Client: The target is the bacterial ribosomal protein S18 acetylase RimI: MDGVRLRAMTVDDAAPLSEAFARIGWHKPVELYQRYLAETSTGVRVCVVAEVAGELAGYVTLLWTSDYPPFREAGVPEVCDLNVLPHLRRRGVGAALLGAVEDAAGRRGGTVGLGVGLHPGYGAAQRLYTARGYLPDGRGAVRDHRPVAEGATVPLDDDTCLMLTRALGAHHP

The starting nanobody is: QVQLQESGGGLVQPGGSLRLSCAASGTISDDNAMGWYRQAPGKERELVASILLGTITHYAESVEGRFTISRDNVKNTLYLQMNSLKPEDTAMYYCRDDRSGSWGQGTQVTVSS

This is the structural model for those sequences.
């Protein structure tokens, strides 16, 4: 029994999530979750929360229409903001959350995408995505939804990422 | 706007079972959470169970292991299977669709000997 339970994010989660990540030094303001919930109410985003033994453990969202033009034009939904509290990592929380939104994406199409950061804080995420069969989309590094030009200098912060995709099945009609 | 109609309530002895149904007008989407709530006399309405994406279920602690929520998208129907019923489960039960904010009119469940 792994003890990971998934559920819909609700308005009551905004403050507890913000506080939980603040305790580990991450700025995740309440307004972020309120925006996610407003987007959920209009069908734009799906938000999933994970719990372990009744304690908030992490969350993920799926954005049906990506802001990254290649994904949007190809109809590829984007996994956004997959976050697991560090003390609850290595219990399968990230994989469970990712699996839930991959299943959702697979009911509408055959591909899901995401962006992953490039600094060492994203090392665990990079390993998770690669192990699950995500591959680079072939367009190189991206910042502000635009390709980073060859020879350019950009900050290696949370906004510079590599866009990856995964095929969600081999079955065809 | 989604219209919701509950059915299946009734009087049952402790330890018994009931299955509630919530028929929806129009198409309900898997990407919205739907749920069952209950309200006992003089108390606030509380969440009993919810389902998201057709497979992600959540239960109030007081009903976990005894109640099961499910959806049938072909019939546009949300279900609540209630087993091992207790007197404290007595309440009016309501179905809700989170996207539209719609509620049904409710179905009464009464558990007494």
């Amino acid at each position: 029994m792994d003890g990971v339970r998934l559920r819909a994010m609700t308005v009551d989660d905004a403050a507890p999530l913000s506080e939980a990540f603040a305790r580990i030094g991450w700025h995740k303001p309440v307004e972020l979750y309120q925006r996610y919930l407003a987007e959920t109410s209009t069908g734009v985003r799906v938000c999933v929360v994970a719990e372990v033994a009744g304690e908030l453990a992490g969350y993920v969202t799926l954005l049906w229409t990506s802001d990254y033009p290649p994904f949007r034009e190809a109809g590829v939904p984007e996994v956004c903001d997959l976050n697991v509290l560090p003390h609850l990592r290595r219990r399968g929380v990230g994989a469970a959350l990712l699996g839930a939104v991959e299943d959702a994406a697979g009911r509408r199409g055959g591909t899901v995408g995401l962006g992953v950061g490039l600094h060492p804080g994203y090392g665990a995420a990079q390993r998770l995505y690669t192990a699950r069969g995500y591959l680079p989309d072939g367009r190189g590094a991206v910042r502000d939804h635009r390709p980073v030009a060859e020879g350019a200098t950009v900050p290696l912060d949370d906004d510079t990422c590599l866009m990856l995709t995964r095929a969600l099945g081999a079955h065809h009609p | 706007q989604v219209q919701l109609q509950e059915s299946g309530g009734g009087l049952v002895q402790p330890g018994g079972s009931l299955r509630l149904s919530c028929a929806a007008s129009g198409t309900i989407s898997d990407d919205n959470a739907m749920g069952w709530y209950r309200q006992a006399p003089g108390k606030e309405r509380e969440l009993v169970a919810s389902i998201l994406l057709g497979t992600i279920t959540h239960y109030a602690e007081s009903v976990e292991g005894r109640f099961t929520i499910s959806r049938d998208n072909v019939k546009n129907t949300l279900y609540l299977q209630m087993n091992s019923l207790k007197p404290e489960d007595t309440a009016m039960y309501y179905c809700r669709d989170d996207r539209s904010g719609s509620w049904g009119q409710g179905t009464q469940v009464t558990v007494s000997s």

Consultant: All structures and binding outcomes here are computed predictions, not measurements.

Client: Rate A33E+D98L+G101N, numbered sequentially along the nanobody, as positive, negative or null for affinity.

Consultant: Negative, by prediction. In the starting design, the binder's A33 in CDR1 only grazes target A8, while D98 and G101 in CDR3 make no lasting contact. The variant has no reliable pose, so its contacts are unknown, and no single replacement can be blamed.

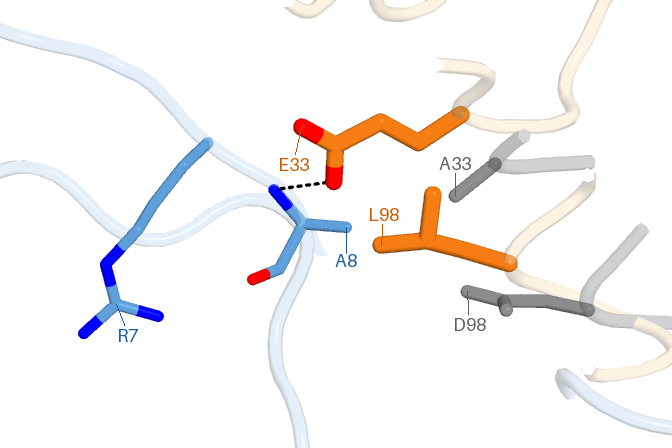
A33E and D98L near target R7 and A8, with old side chains gray, new ones orange and target residues blue. The close-ups each come from a single predicted structure, whose polar contacts are dashed; the discussion ignores those that don't recur across predictions.

Client: What happens to binding if we go with H58M?

Consultant: Predicted binding gets weaker. The binder's H58, in CDR2, lies against target R7, and with methionine the model cannot place the binder with confidence. A flexible, nonpolar chain may be a poor substitute for a flat, polar ring beside arginine.

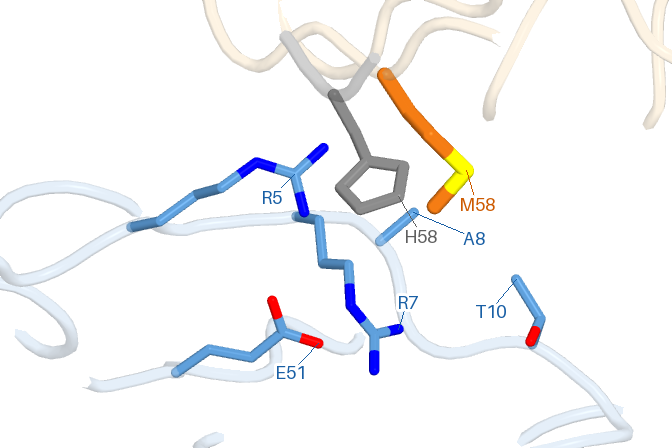
H58M with target R5, R7, A8, T10 and E51.

Client: Does D31Y weaken or strengthen the binder's grip?

Consultant: Weakens it, the model suggests. The binder's D31, in CDR1, forms a salt bridge with R108 on a target helix. Tyrosine gives up the negative charge and adds bulk, either of which could explain why the pose becomes uncertain.

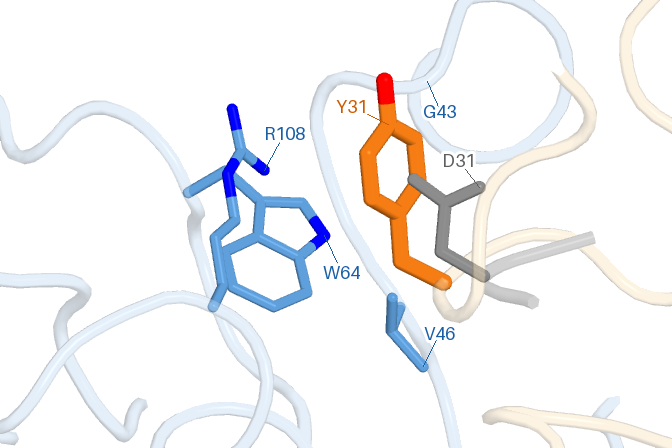
D31Y with target G43, V46, W64 and R108.

Client: Evaluate S29D+D31Y+L53D: better binder, worse binder or equivalent?

Consultant: A worse binder in the prediction, with no dependable pose. The binder's S29 only brushes target R108, and an acid there does not rescue a design lacking the D31 salt bridge. L53D also puts a charge where CDR2 meets the nonpolar target residues V46 and A104. Their separate effects are unresolved.

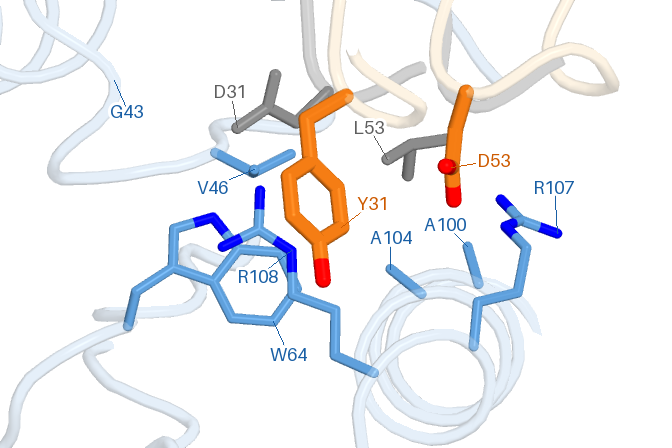
D31Y and L53D, overlaid on the earlier design's pose, with target G43, V46, W64, A100, A104, R107 and R108.

Client: Should D30Q go into the affinity-maturation round?

Consultant: No; it seems to undermine predicted binding. The binder's D30, in CDR1, pairs with the positive charge of target R107. Glutamine is polar but neutral, and no convincing pose remains, so the starting design may depend on that salt bridge.

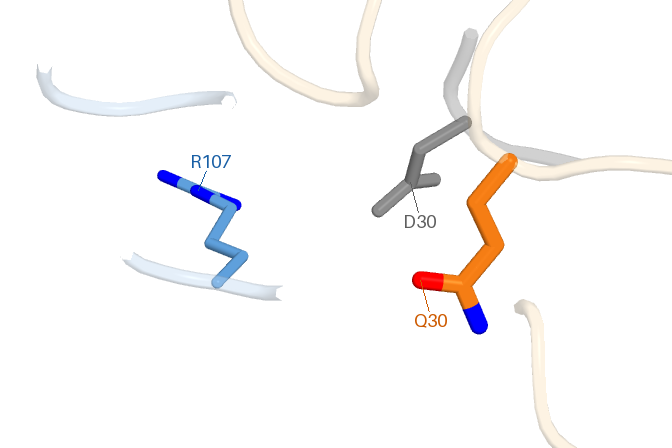
D30Q beside target R107.

Client: How does R99Q rate for affinity: positive, negative or null?

Consultant: Negative, as modelled. The binder's R99, in CDR3, has only glancing contact with target S41 and G43, yet glutamine leaves the binder's placement unsettled. Such faint contacts do not explain the loss.

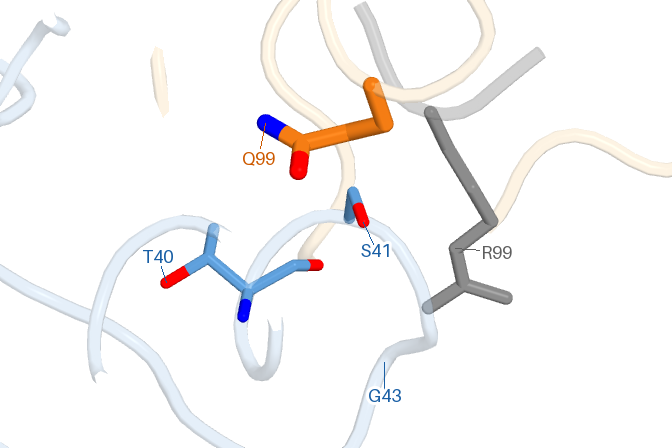
R99Q, overlaid on the earlier design's pose, with target T40, S41 and G43.

Client: And if we go with S29R, what happens to binding?

Consultant: It is expected to weaken. The binder's small S29 sits at the fringe of target R108. Arginine would bring a long, positive side chain toward another positive charge, though without a trustworthy pose that repulsion is only an inference.

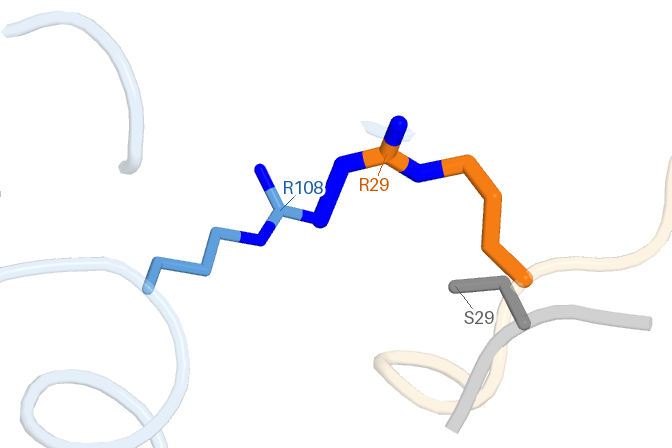
S29R beside target R108.

Client: Does L53V loosen or tighten the grip?

Consultant: Loosens it, in the model. The binder's L53 rests against V46 on a target strand and A104 on a helix. Valine is also hydrophobic, but gives no well-defined pose. Being shorter and branched nearer the backbone, it may fail to reach both partners.

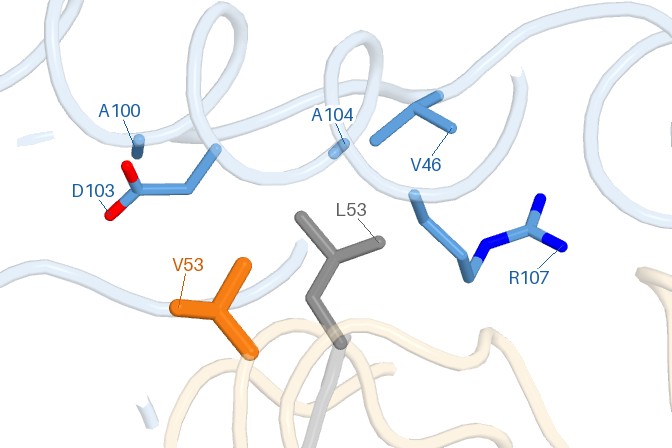
L53V with target V46, A100, D103, A104 and R107.

Client: Is the binder better, worse or equivalent with H58D?

Consultant: Worse, by prediction. An acid might seem a natural partner for target R7, which the binder's H58 leans on, but no firm pose emerges. Aspartate may be too short to reproduce the ring's contact.

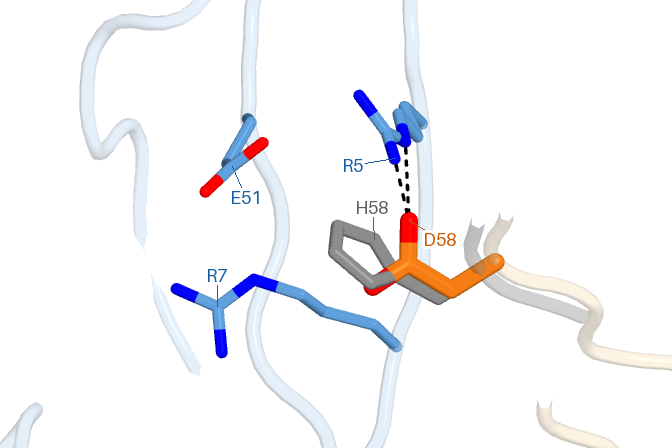
H58D with target R5, R7 and E51.

Client: Does L53E belong in the maturation round?

Consultant: No; computed binding suffers, and the pose is unreliable. Glutamate has the reach that valine lacks, but offers a charge to nonpolar target V46 and A104. Together, these results suggest that binder position 53 needs both length and hydrophobicity. The starting design remains the current lead.

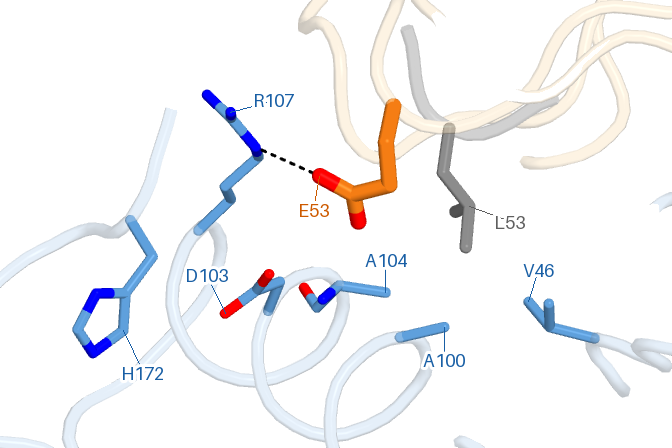
L53E with target V46, A100, D103, A104, R107 and H172.

Client: Rate A33L for affinity.

Consultant: Positive, the prediction says. Where alanine only grazed target A8, leucine settles against it, plausibly burying more nonpolar surface. Nearby, the binder's D30 gains a salt bridge to target R108, and its D31 gains contact with target V46. This design becomes the current lead.

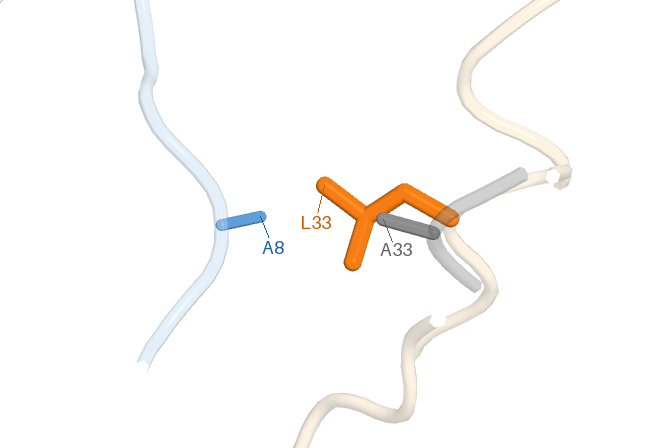
A33L beside target A8.

Client: What does D30R+L33G+R99A do to binding?

Consultant: Predicted binding improves, and the pose shifts. Binder position 30 loses its salt bridges to target R107 and R108 and puts a like charge near R108, while G33 hardly reaches target A8. In CDR3, however, A99 fits against target T40 and S41, where arginine met only S41.

Elsewhere, the binder's N32 gains target T40, and its L52 takes up target R7 and V48. Its I56 loses both of those, and its H58 leaves R7. Smaller side chains may allow a reseating that outweighs the lost salt bridges, but no replacement can be credited alone. All three carry forward in the current lead.

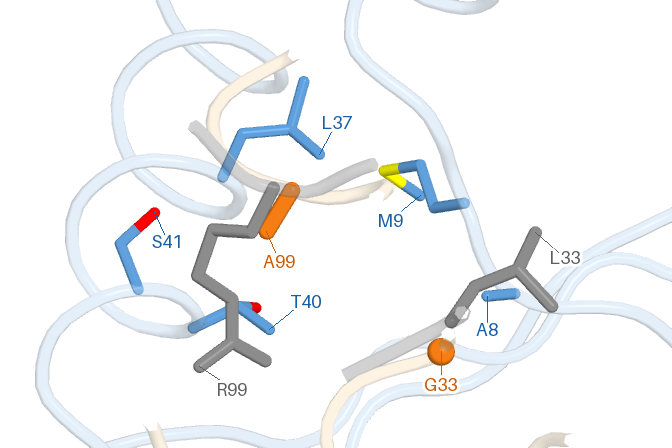
R99A and L33G, with the earlier binder overlaid on this design's pose, near target A8, M9, L37, T40 and S41.

Client: Is the grip weaker or stronger with I28V+L52N+H58Q?

Consultant: Far weaker, as computed, with no credible pose. In the current lead, the binder's I28 skims target S41, its H58 lies against target R5, and its L52 covers target R7, A8 and V48. Putting polar asparagine on that largely nonpolar strand surface is a plausible cause, though the other replacements may contribute.

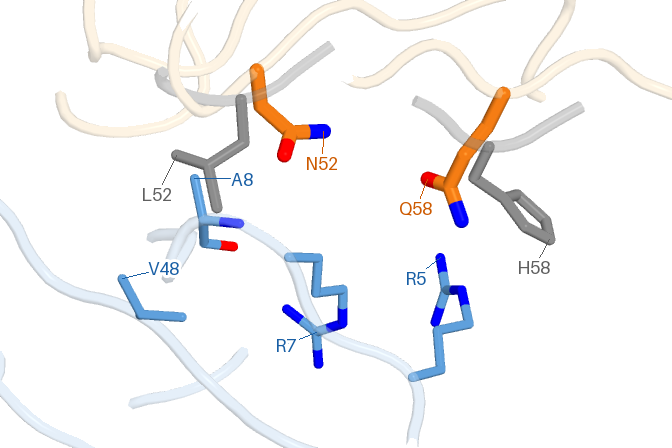
L52N and H58Q with target R5, R7, A8 and V48.

Client: Evaluate D98L on its own: better, worse or equivalent?

Consultant: A far better binder, by prediction. In the current lead, the binder's D98 touches target A8 and T10, and its backbone hydrogen-bonds to that of target V11. Leucine keeps the T10 contact and the backbone bond, while giving up A8. It may help by sparing the interface the cost of burying an unpaired charge.

The binder's H58 also returns to target R7, which L52 releases, and hydrogen-bonds to target E51. The framework's E64 forms a salt bridge with target R5. D98L was part of the unfavorable first design, so its surroundings seem to matter. It now joins the current lead.

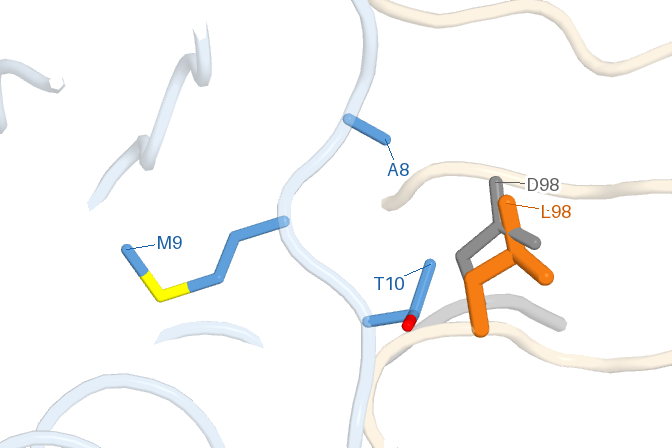
D98L with target A8, M9 and T10.

Client: Should R30D+G33Q+H58N go into the maturation round?

Consultant: No; it seems to undermine predicted binding severely, and the pose is no longer dependable. The binder's R30 has no persistent contact in the current lead, and restoring the acid does not save this design. Glutamine could crowd target A8, which G33 just grazes, and asparagine may not preserve H58's contacts with target R7 and E51. The causes cannot be separated.

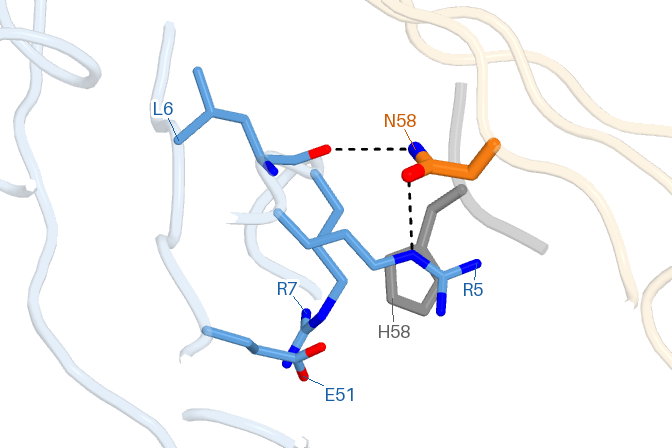
H58N with target R5, L6, R7 and E51.

Client: Is H58E positive, negative or null for affinity?

Consultant: Null, most likely; predicted binding is about the same. Glutamate keeps the contact with target R7, but trades the hydrogen bond to target E51 for a nearby like charge, and the binder's E64 loses its salt bridge to target R5. Attraction to R7 may offset those costs. Aspartate was tried in an earlier background, so the two acids are not directly comparable. The current lead keeps H58.

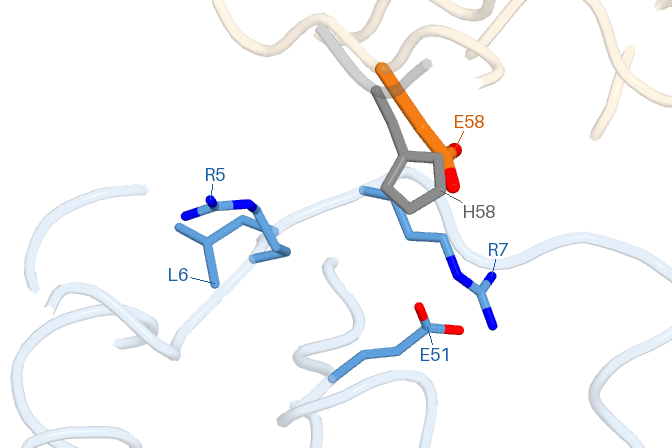
H58E with target R5, L6, R7 and E51.

Client: Which design is best overall?

Consultant: The one carrying D30R+A33G+D98L+R99A relative to the start. Its predicted binding is far better, and its interface is modelled with confidence. The sequence is: QVQLQESGGGLVQPGGSLRLSCAASGTISRDNGMGWYRQAPGKERELVASILLGTITHYAESVEGRFTISRDNVKNTLYLQMNSLKPEDTAMYYCRDLASGSWGQGTQVTVSS

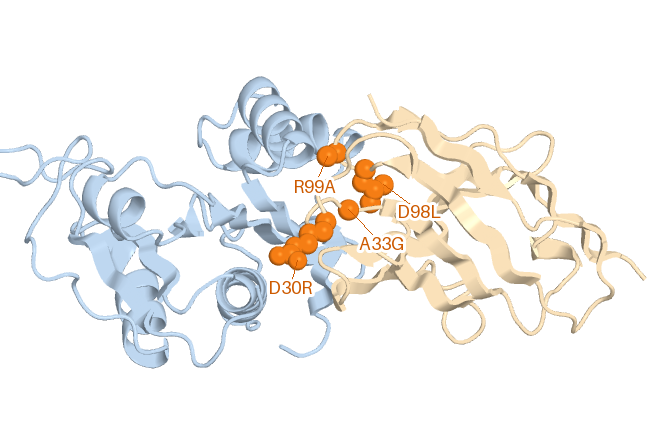
The whole final complex, with the target pale blue, the binder pale orange and side chains that differ from the start as orange spheres.

Client: What does this target want from a binder?

Consultant: The predictions favor a hydrophobic CDR2 core, with the binder's L52 on target A8 and V48, L53 on V46 and A104, and I56 on L6. In CDR3, they favor leucine at 98, against target T10 with a backbone bond to V11, and a small alanine at 99, against target T40 and S41, although that alanine was never tried alone.

Polar partners surround this core. The binder's acidic D31 pairs with target R108, hydrogen-bonds to target W64, and lies against both W64 and V46. The binder's E64 pairs with target R5, and its R96 with target D12. Its H58 spans target R7 and E51, with glutamate tolerated in the final background. Binder positions 30 and 33 seem to depend on the pose: an acid and a leucine suit the earlier one, while the later accommodates arginine and glycine.

The predictions argue against shortening or charging binder position 53, or putting tyrosine at 31. In the starting background, they also disfavor arginine at 29, glutamine at 30 or 99, and methionine or aspartate at 58. Polar replacements at 33 and 52 look risky too, though that evidence comes only from combinations.